# Antibody Fv variants against the late promoter transcription accessory protein

The target was the late promoter transcription accessory protein (its residues appear without a prefix): MPEDKVMTAEAFSERVLLRSLAANESILESLAAVVQDLDLEEESIKKLITPPLYSRLEAECADNRLIKNFKRSKKLDMFHGVL

The starting Fv (H: for heavy, L: for light, each chain numbered sequentially) was: VH: EVQLVESGGGLVQPGGSLRLSCAASGFTFKVFLMNWVRQAPGKGLEWVGEILFFLPDYTTHYAESVKGRFTISRDDSKNSLYLQMNSLKTEDTAVYYCARLYVGFRPGRNVDPNKYPWGQGTTVTVSS VL: DIVMTQTPLSLSVTPGQPASISCKSSQSVLGDNGKTFLNWVLQKPGQSPQRLIYEASNRFSGVPDRFSGSGSGTDFTLKISRVEAEDVGVYYCMQLYGDPTFGQGTKLEIK

Folding the sequences together gives this model.
């Protein structure tokens, strides 16, 4: 019995990122595909996106000009000096 | 199979209001930014505005020519995009298109244009 | 807003001959990631716009290789190496760096 059918935020975020790499597509396109596969509602998606996934998605959207006047989130800035 | 279908156009007097709809199908609408573009008779294309999706929020941006008069909204449960047009002027007469303008693919990748169609348009006529 | 200026505004071309359309932006549309946020679309008579070129030089799938885009910064060119009857319509450049804006359009006709 697959215990991983109970989706954790980490499992969801990993699935999105692995799909993006494997299919050679943007993180946003991979998010869309996983959201559709799991038939997720907006509130579920918000709870399943980890801070690292959110930061990568935000950066990708800014790089592709979907977000203008982008500023790095405070959570990402908190990790900047450590990495 | 990706489709965008506009509706709600018609004849309206200056100062009036009209609400346009765009029905989306064949893609995961709720995770994509959407745009309105218009074309006045015999004229070129003009961007009207955009609405982001729920991440981070449904931020909207508008062309200066419509700011304060037009409002973009969306209902992700209905896969629908809306354009509320108030205080209409004769220069708002146009065919109105909904579209996904942005294509965020990795470099060198061939992109299927049929996944990013323009709608067929709906006509708004503002005339006395 | 970023103003996009196309020249010429109309073109009359003998079939089989080349065509060239210039698009100039009022400021750079080059992103920090090295992408150039410049697209070309074609609107054939009586149709909705259709996509031709993204990121200044990349053809969408199914777009014939006689179409090529080039340029960087603020100066961009769309070339058609041998114009065919099906190429008739209005060509627009569009920038996606700032709030989207279009050039005025270039009407291509067969002579």
């Amino acid at each position: 019995m697959p215990e991983d059918k109970v989706m954790t935020a980490e499992a969801f975020s990993e699935r999105v990122l692995l799909r993006s790499l494997a299919a050679n597509e943007s993180i946003l396109e991979s998010l869309a595909a996983v959201v559709q596969d799991l038939d997720l509602e907006e509130e579920s998606i918000k709870k399943l996106i980890t801070p690292p996934l959110y930061s990568r998605l935000e950066a990708e959207c800014a790089d592709n000009r979907l977000i203008k006047n982008f500023k790095r989130s405070k959570k990402l800035d908190m990790f900047h000096g450590v990495l | 199979e990706v489709q965008l279908v506009e509706s709600g156009g018609g004849l309206v007097q200056p100062g009036g209001s009209l609400r346009l709809s765009c029905a989306a199908s064949g893609f995961t609408f709720k995770v994509f930014l959407m745009n309105w573009v218009r074309q006045a008779p015999g004229k070129g294309l003009e961007w009207v505005g955009e609405i982001l999706f729920f991440l981070p929020d449904y931020t909207t941006h508008y062309a200066e020519s419509v700011k304060g008069r037009f409002t973009i909204s969306r209902d992700d449960s209905k896969n629908s995009l809306y354009l509320q047009m108030n205080s209409l002027k004769t220069e708002d007469t146009a065919v109105y298109y909904c579209a996904r303008l942005y294509v965020g693919f990795r470099p060198g990748r061939n992109v299927d244009p049929n996944k990013y169609p323009w709608g067929q348009g709906t006509t708004v006529t503002v005339s006395s | 807003d970023i103003v996009m200026t196309q020249t010429p505004l109309s073109l009359s071309v003998t079939p089989g001959q080349p065509a060239s359309i210039s698009c100039k932006s009022s400021q750079s549309v080059l992103g920090d990631n090295g992408k150039t946020f410049l697209n070309w679309v074609l609107q054939k008579p009586g149709q909705s716009p259709q996509r031709l070129i993204y990121e200044a030089s990349n053809r969408f799938s199914g777009v014939p290789d006689r179409f090529s885009g080039s340029g960087s910064g603020t100066d961009f060119t769309l070339k058609i190496s041998r114009v065919e009857a099906e190429d008739v319509g209005v060509y627009y450049c569009m920038q996606l760096y700032g709030d989207p804006t279009f050039g005025q359009g270039t009407k291509l006709e067969i002579k």

All structures and binding outcomes here are predictions drawn from modelled interfaces, not measurements.

## Round 1: H:F54E

H:F54E, in CDR-H2, was predicted to impair binding severely. The phenylalanine had rested against target residues E42, I45 and K46, whereas the glutamate could not be placed reliably. Losing a hydrophobic partner for I45 while bringing negative charge near E42 was a plausible cause. The starting design remained the parent sequence.

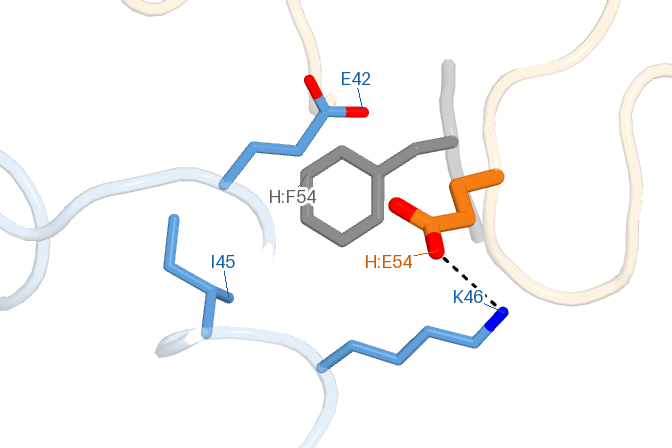
H:F54E beside target E42, I45 and K46, with the old side chain in gray, the new one in orange and target residues in blue. In every panel, a dashed line is a polar contact in that particular model; the text goes by what most predictions agree on, which may be fewer bonds.

## Round 2: H:G104L

With H:G104L in CDR-H3, predicted affinity increased greatly. Glycine had offered only a backbone hydrogen bond to S26; leucine instead lay against L28, E29, N64 and L66, probably filling space between the target's leucines. Nearby, H:P107 gained a backbone hydrogen bond to N24 and H:R109 a salt bridge to E25, while H:R106 lost its bond to the S20 backbone and L:N33 its packing against D63. This variant became the parent sequence.

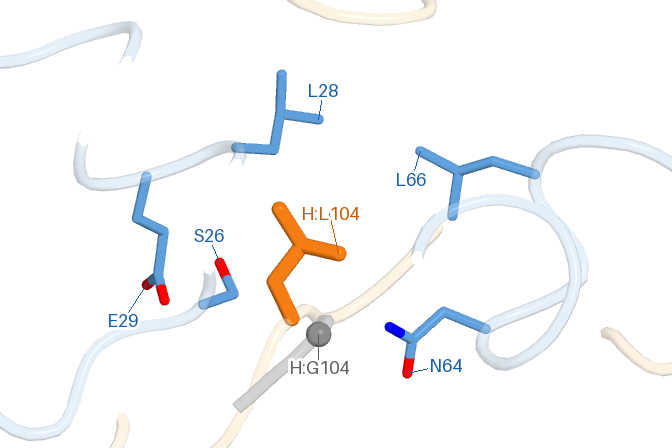
H:G104L among target S26, L28, E29, N64 and L66.

## Round 3: H:Y102R

The modelled interaction got weaker with H:Y102R, also in CDR-H3. Tyrosine had covered R65 and L66 and hydrogen-bonded to K68. Arginine kept the L66 contact and reached the R65 backbone, but lost the bond to K68, which engaged H:H61 and L:D99 instead. A cation may have been a poor match for a site flanked by R65 and K68. Tyrosine was retained.

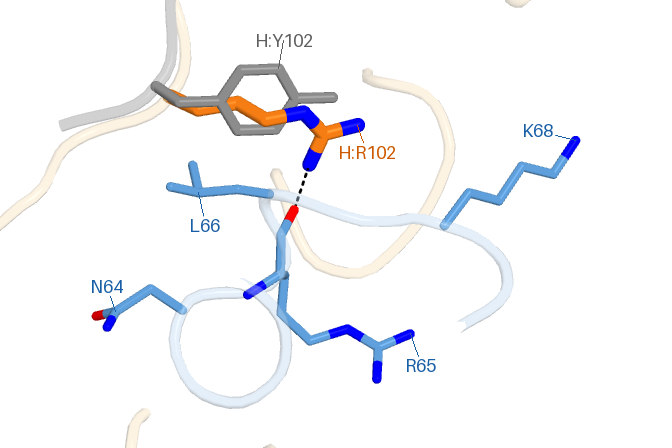
H:Y102R with target N64, R65, L66 and K68.

## Round 4: H:L104I

H:L104I left predicted affinity about the same. Isoleucine still met L28, N64 and L66, though not E29. The loop recovered the bond from H:R106 to the S20 backbone and gave up those gained in round 2. Aliphatic bulk seemed to matter more than where the side chain branched, and the parent sequence kept leucine.

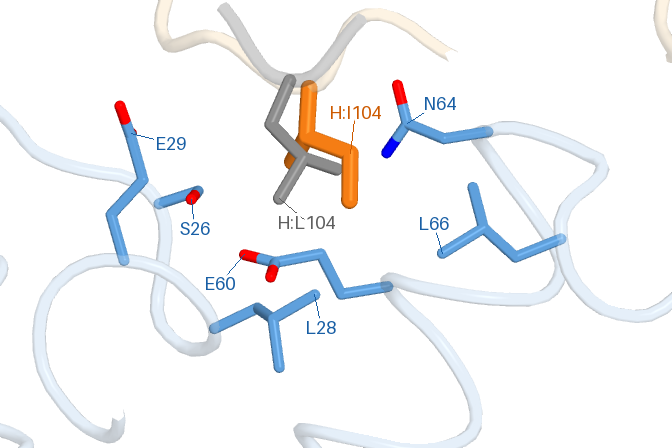
H:L104I surrounded by target S26, L28, E29, E60, N64 and L66.

## Round 5: H:L55M

The predicted effect of H:L55M in CDR-H2 was neutral. Leucine had leaned on Y54, and the longer methionine touched L57 as well. Its greater flexibility may have offset the extra reach. The substitution was not carried forward.

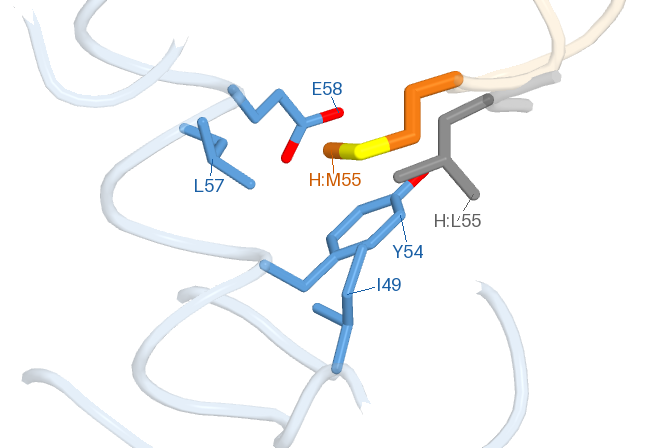
H:L55M near target I49, Y54, L57 and E58.

## Round 6: H:Y102P

The modelled interface deteriorated sharply with H:Y102P. Proline kept none of tyrosine's contacts with R65, L66 and K68, and a new contact between H:P56 and M78 did not compensate. Proline also restricts the backbone and lacks an amide hydrogen, so it may have disturbed CDR-H3 itself. The parent sequence stood.

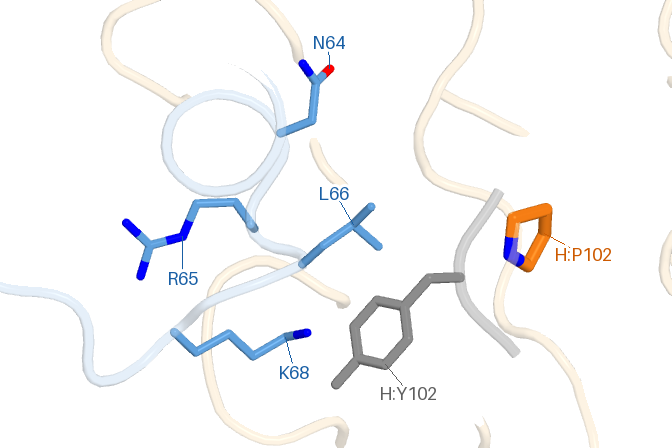
H:Y102P alongside target N64, R65, L66 and K68.

## Round 7: L:L96I

L:L96I, in CDR-L3, made no appreciable difference to predicted binding. Both isomers only grazed R65 and K68, so moving the branch point presumably had little to act on. Leucine stayed.

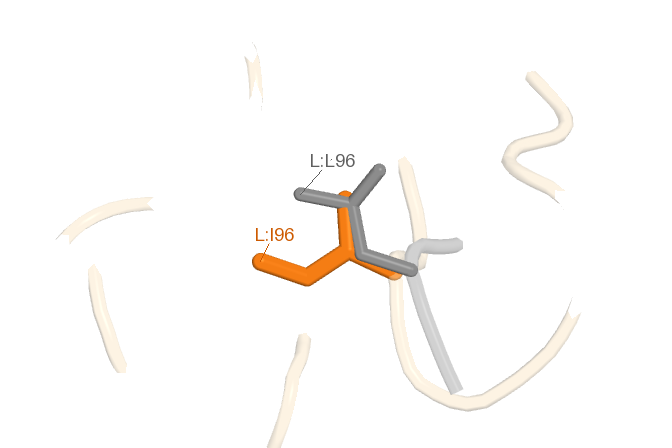
L:L96I, with no target residue close enough to be drawn.

## Round 8: H:Y102D

Predicted affinity decreased with H:Y102D. Aspartate held on to L66 but lost the R65 packing and the K68 hydrogen bond; elsewhere, H:P56 met F70 and L:N33 settled against D63. An acid might seem suited to these basic neighbours, but tyrosine's reach and broad ring apparently counted for more than charge. The substitution was dropped.

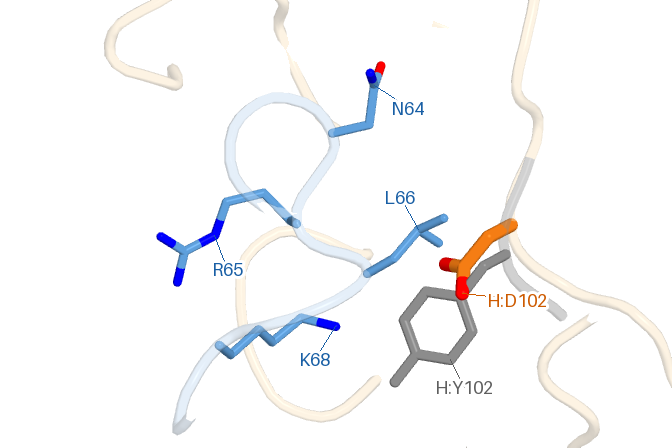
H:Y102D facing target N64, R65, L66 and K68.

## Round 9: H:P56F

H:P56F, in CDR-H2, was predicted to improve binding. Proline had scarcely reached Y54, whereas phenylalanine spread across Y54, E58, C61 and I67. Its neighbour H:L55 gained contact with I49 and a backbone hydrogen bond to Y54, although the bonds from H:P107 to N24 and H:R109 to E25 disappeared. The ring probably covered an underused, partly hydrophobic patch, and removing proline may have let the loop settle. This variant became the parent sequence.

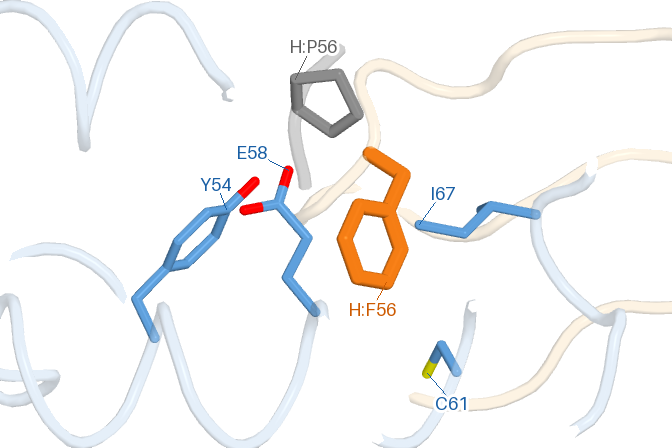
H:P56F with target Y54, E58, C61 and I67.

## Round 10: H:R106N

The modelled interaction was about as strong after H:R106N in CDR-H3. Arginine had hydrogen-bonded to S20 and the E25 backbone. Asparagine bonded to the side chain and backbone of N24 instead, and both residues lay against N24 and E25. One set of polar contacts seemed to stand in for the other, and arginine was kept.

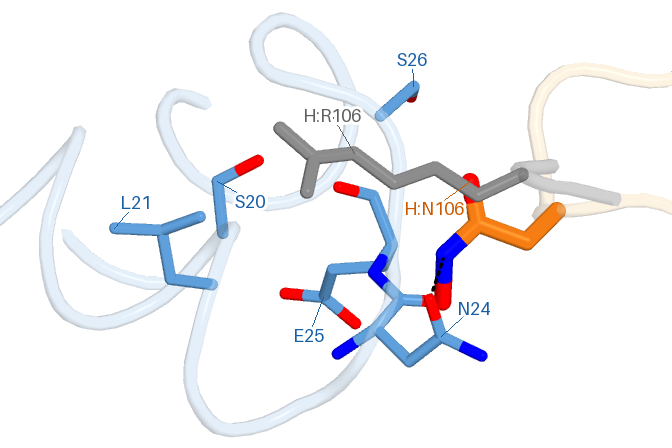
H:R106N beside target S20, L21, N24, E25 and S26.

## Round 11: H:F56P/H:Y102A/H:L104G

Together, H:F56P/H:Y102A/H:L104G had a strongly negative predicted effect. H:P56 retained only I67 from the phenylalanine's patch, H:A102 lost the K68 bond and hardly reached L66, and H:G104 merely brushed S26 and N64. H:L55 also lost its backbone bond to Y54.

Two of these substitutions reversed the gains of rounds 2 and 9, so they probably contributed, but alanine's share was not isolated. None was carried forward.

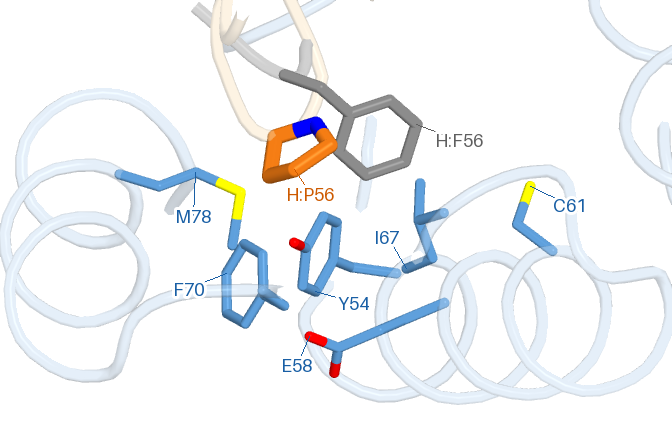
H:F56P near target Y54, E58, C61, I67, F70 and M78.

## Round 12: H:T28L/H:R100Y/H:Y102L

The combination H:T28L/H:R100Y/H:Y102L weakened the modelled interaction. In CDR-H1, H:L28 still touched A32 and V35 but could not reproduce threonine's hydrogen bonds to Q36 and the A32 backbone. In CDR-H3, H:Y100 lost the salt bridge to E29, and H:L102 kept L66 without bonding to K68. H:F32 also came away from target L28, E29 and A32.

Each substitution removed a polar interaction, so no single one could be blamed. The parent sequence was unchanged.

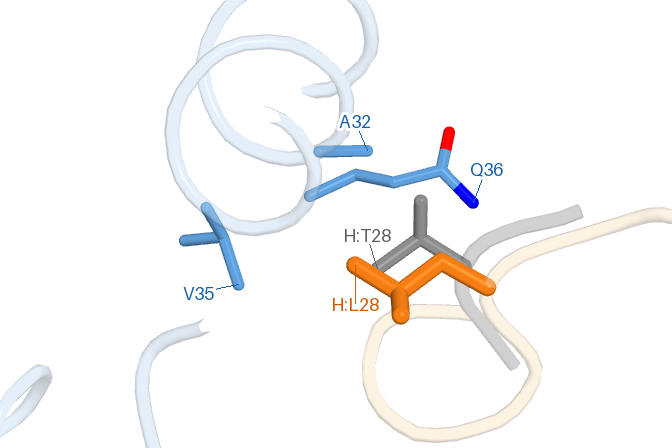
H:T28L next to target A32, V35 and Q36.

## Round 13: H:R109D

Predicted affinity held steady with H:R109D in CDR-H3. In this parent sequence, arginine only skimmed A23 and N24, and aspartate likewise skimmed N24. Such a peripheral position evidently tolerated charge reversal. The substitution was not adopted.

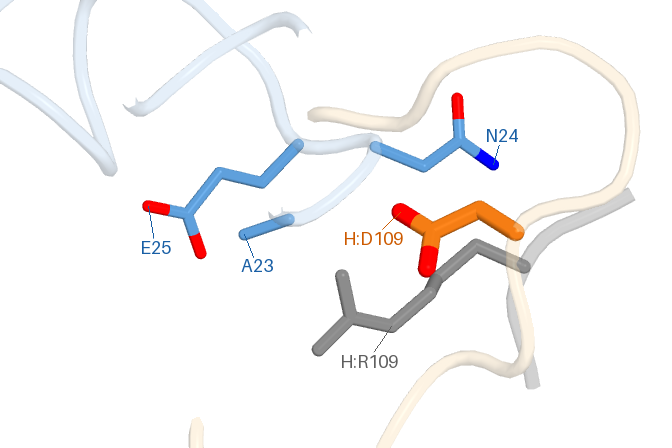
H:R109D with target A23, N24 and E25.

## Round 14: H:F54L

H:F54L had essentially no predicted effect. Leucine preserved the packing against E42 and I45 but not K46; H:L55 picked up L57, and H:R100 lost its salt bridge to E29. Set beside the glutamate of round 1, this suggested that the site needed a hydrophobic side chain, though not necessarily a ring. Phenylalanine remained.

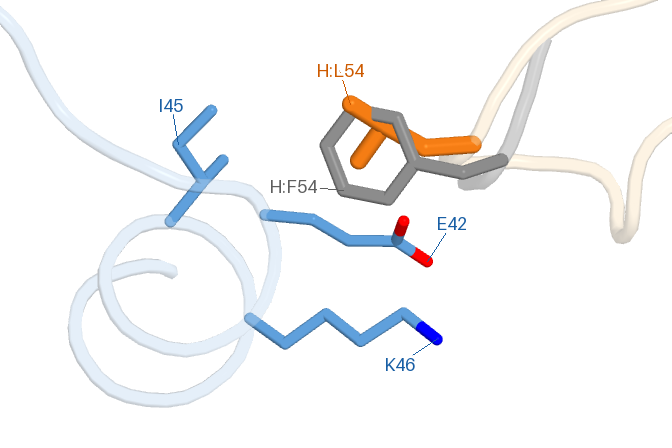
H:F54L alongside target E42, I45 and K46.

## Round 15: H:F56N

H:F56N was predicted to impair binding. Asparagine made only glancing contact with I67, leaving the rest of the Y54, E58 and C61 patch untouched. Since both asparagine and proline fell short, the benefit of phenylalanine probably owed much to its large nonpolar ring, beyond any freeing of the backbone. The parent sequence kept it.

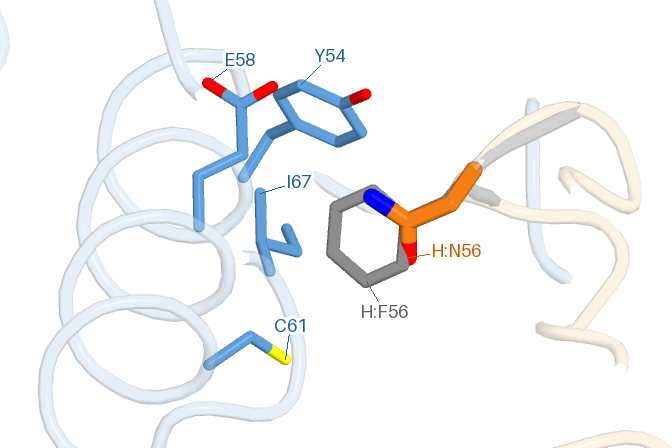
H:F56N facing target Y54, E58, C61 and I67.

## Round 16: H:L52V

The modelled interface was no better or worse with H:L52V in CDR-H2. Leucine had been at the margin of L66 and I67, and valine stayed at the margin of L66. A salt bridge appeared between H:E50 and K68 without a discernible net benefit. Valine was not taken forward.

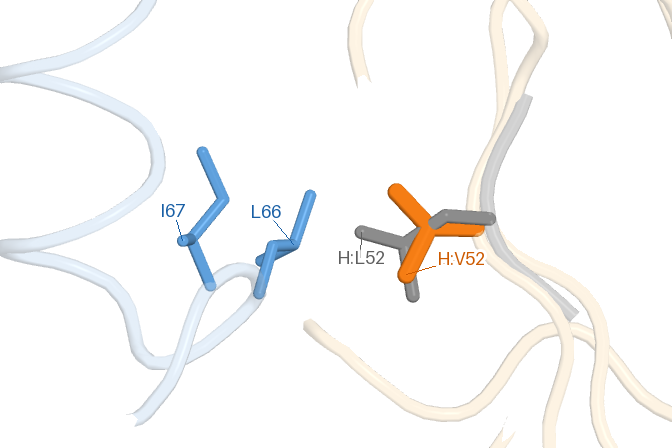
H:L52V near target L66 and I67.

## Round 17: H:L52N/H:F53S/H:Y116N

Predicted affinity increased with H:L52N/H:F53S/H:Y116N. In CDR-H2, H:N52 replaced a marginal contact with a hydrogen bond to the L66 backbone, while H:S53 gave up phenylalanine's contact with target L28. In CDR-H3, H:N116 lost tyrosine's hydrogen bond to E29. Around them, H:V31 reached L28, H:F56 reached L57 and H:E50 paired with K68, but H:L55 left I49 and H:R100 lost its bridge to E29.

The new backbone bond and the repacking may have outweighed the losses, although no substitution was tested alone. All three entered the parent sequence.

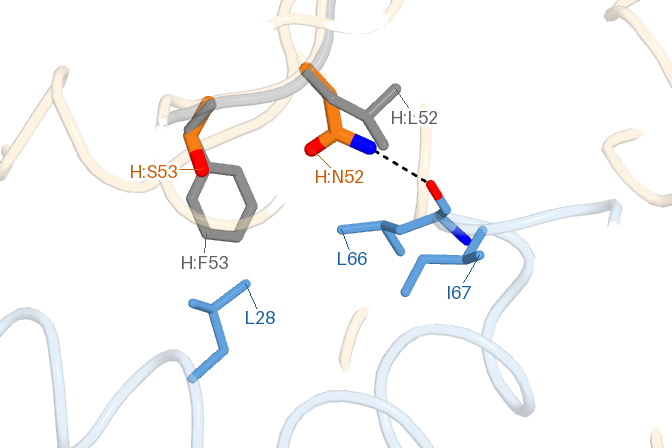
H:L52N and H:F53S with target L28, L66 and I67.

## Round 18: H:V31Y/L:L96E/L:G98P

With H:V31Y/L:L96E/L:G98P, the modelled interaction became much weaker. In CDR-H1, H:Y31 added L31 to valine's contacts with L28 and A32. In CDR-L3, two previously marginal positions engaged: L:E96 formed a salt bridge with R65, and L:P98 a backbone hydrogen bond with K68. Salt bridges also appeared from H:D57 to K46 and from L:D99 to K68.

However, H:T28 and H:K30 lost their hydrogen bonds to the backbones of A32 and L40, and H:F32 left A32. The larger tyrosine may have displaced CDR-H1, but the contacts did not fully explain so large a decline or identify its source. The variant was set aside.

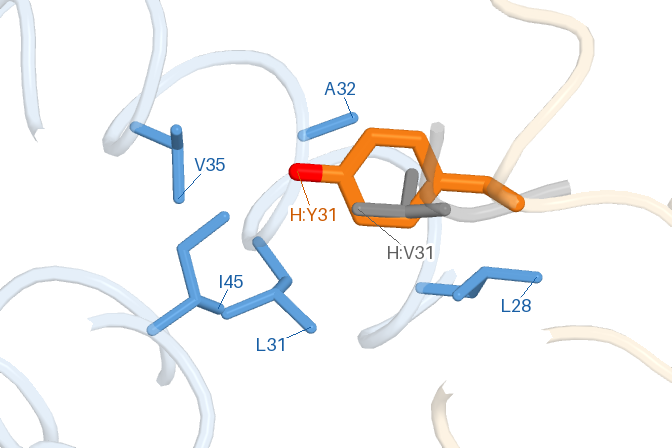
H:V31Y among target L28, L31, A32, V35 and I45.

## Final design: H:L52N/H:F53S/H:P56F/H:G104L/H:Y116N

The round 17 variant ranked best overall, with predicted affinity far above that of the starting design. Its sequence was: VH: EVQLVESGGGLVQPGGSLRLSCAASGFTFKVFLMNWVRQAPGKGLEWVGEINSFLFDYTTHYAESVKGRFTISRDDSKNSLYLQMNSLKTEDTAVYYCARLYVLFRPGRNVDPNKNPWGQGTTVTVSS VL: DIVMTQTPLSLSVTPGQPASISCKSSQSVLGDNGKTFLNWVLQKPGQSPQRLIYEASNRFSGVPDRFSGSGSGTDFTLKISRVEAEDVGVYYCMQLYGDPTFGQGTKLEIK

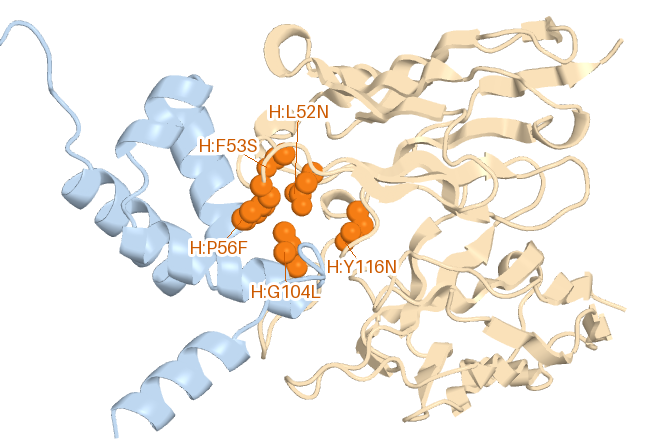
The whole final complex, with the target in pale blue, the binder in pale orange and side chains that differ from the start as orange spheres.

## What the predictions favored for this target

The clearest preferences were for substantial hydrophobic or aromatic side chains in CDR-H2 and CDR-H3. At H:104, leucine or isoleucine suited the surface formed by target L28, N64 and L66, and glycine was far poorer. At H:56, phenylalanine covered the patch around Y54, C61 and I67 better than proline or asparagine. H:54 accepted phenylalanine or leucine against E42 and I45. H:102 favored tyrosine, which combined packing against L66 with a hydrogen bond to K68.

Polar contacts surrounded this core. H:T28 and H:K30 bonded to the target backbone, as did H:N52 in the favorable combination with H:S53 and H:N116, though the evidence for all of these came from grouped substitutions. L:N33, L:K35, L:F37 and L:Y97 held the stretch from D63 to R65 and were never varied. H:55, H:106, H:109 and L:96 tolerated the single substitutions tried, without a predicted gain.

The predictions argued against glutamate at H:54, against proline, arginine or aspartate at H:102, and against small side chains at H:56 or H:104. Added salt bridges did not reliably raise predicted affinity, and both variants that lost CDR-H1 contacts with A32 fared worse. Overall, the models favored covering the target's nonpolar patches while preserving the hydrogen bonds around them.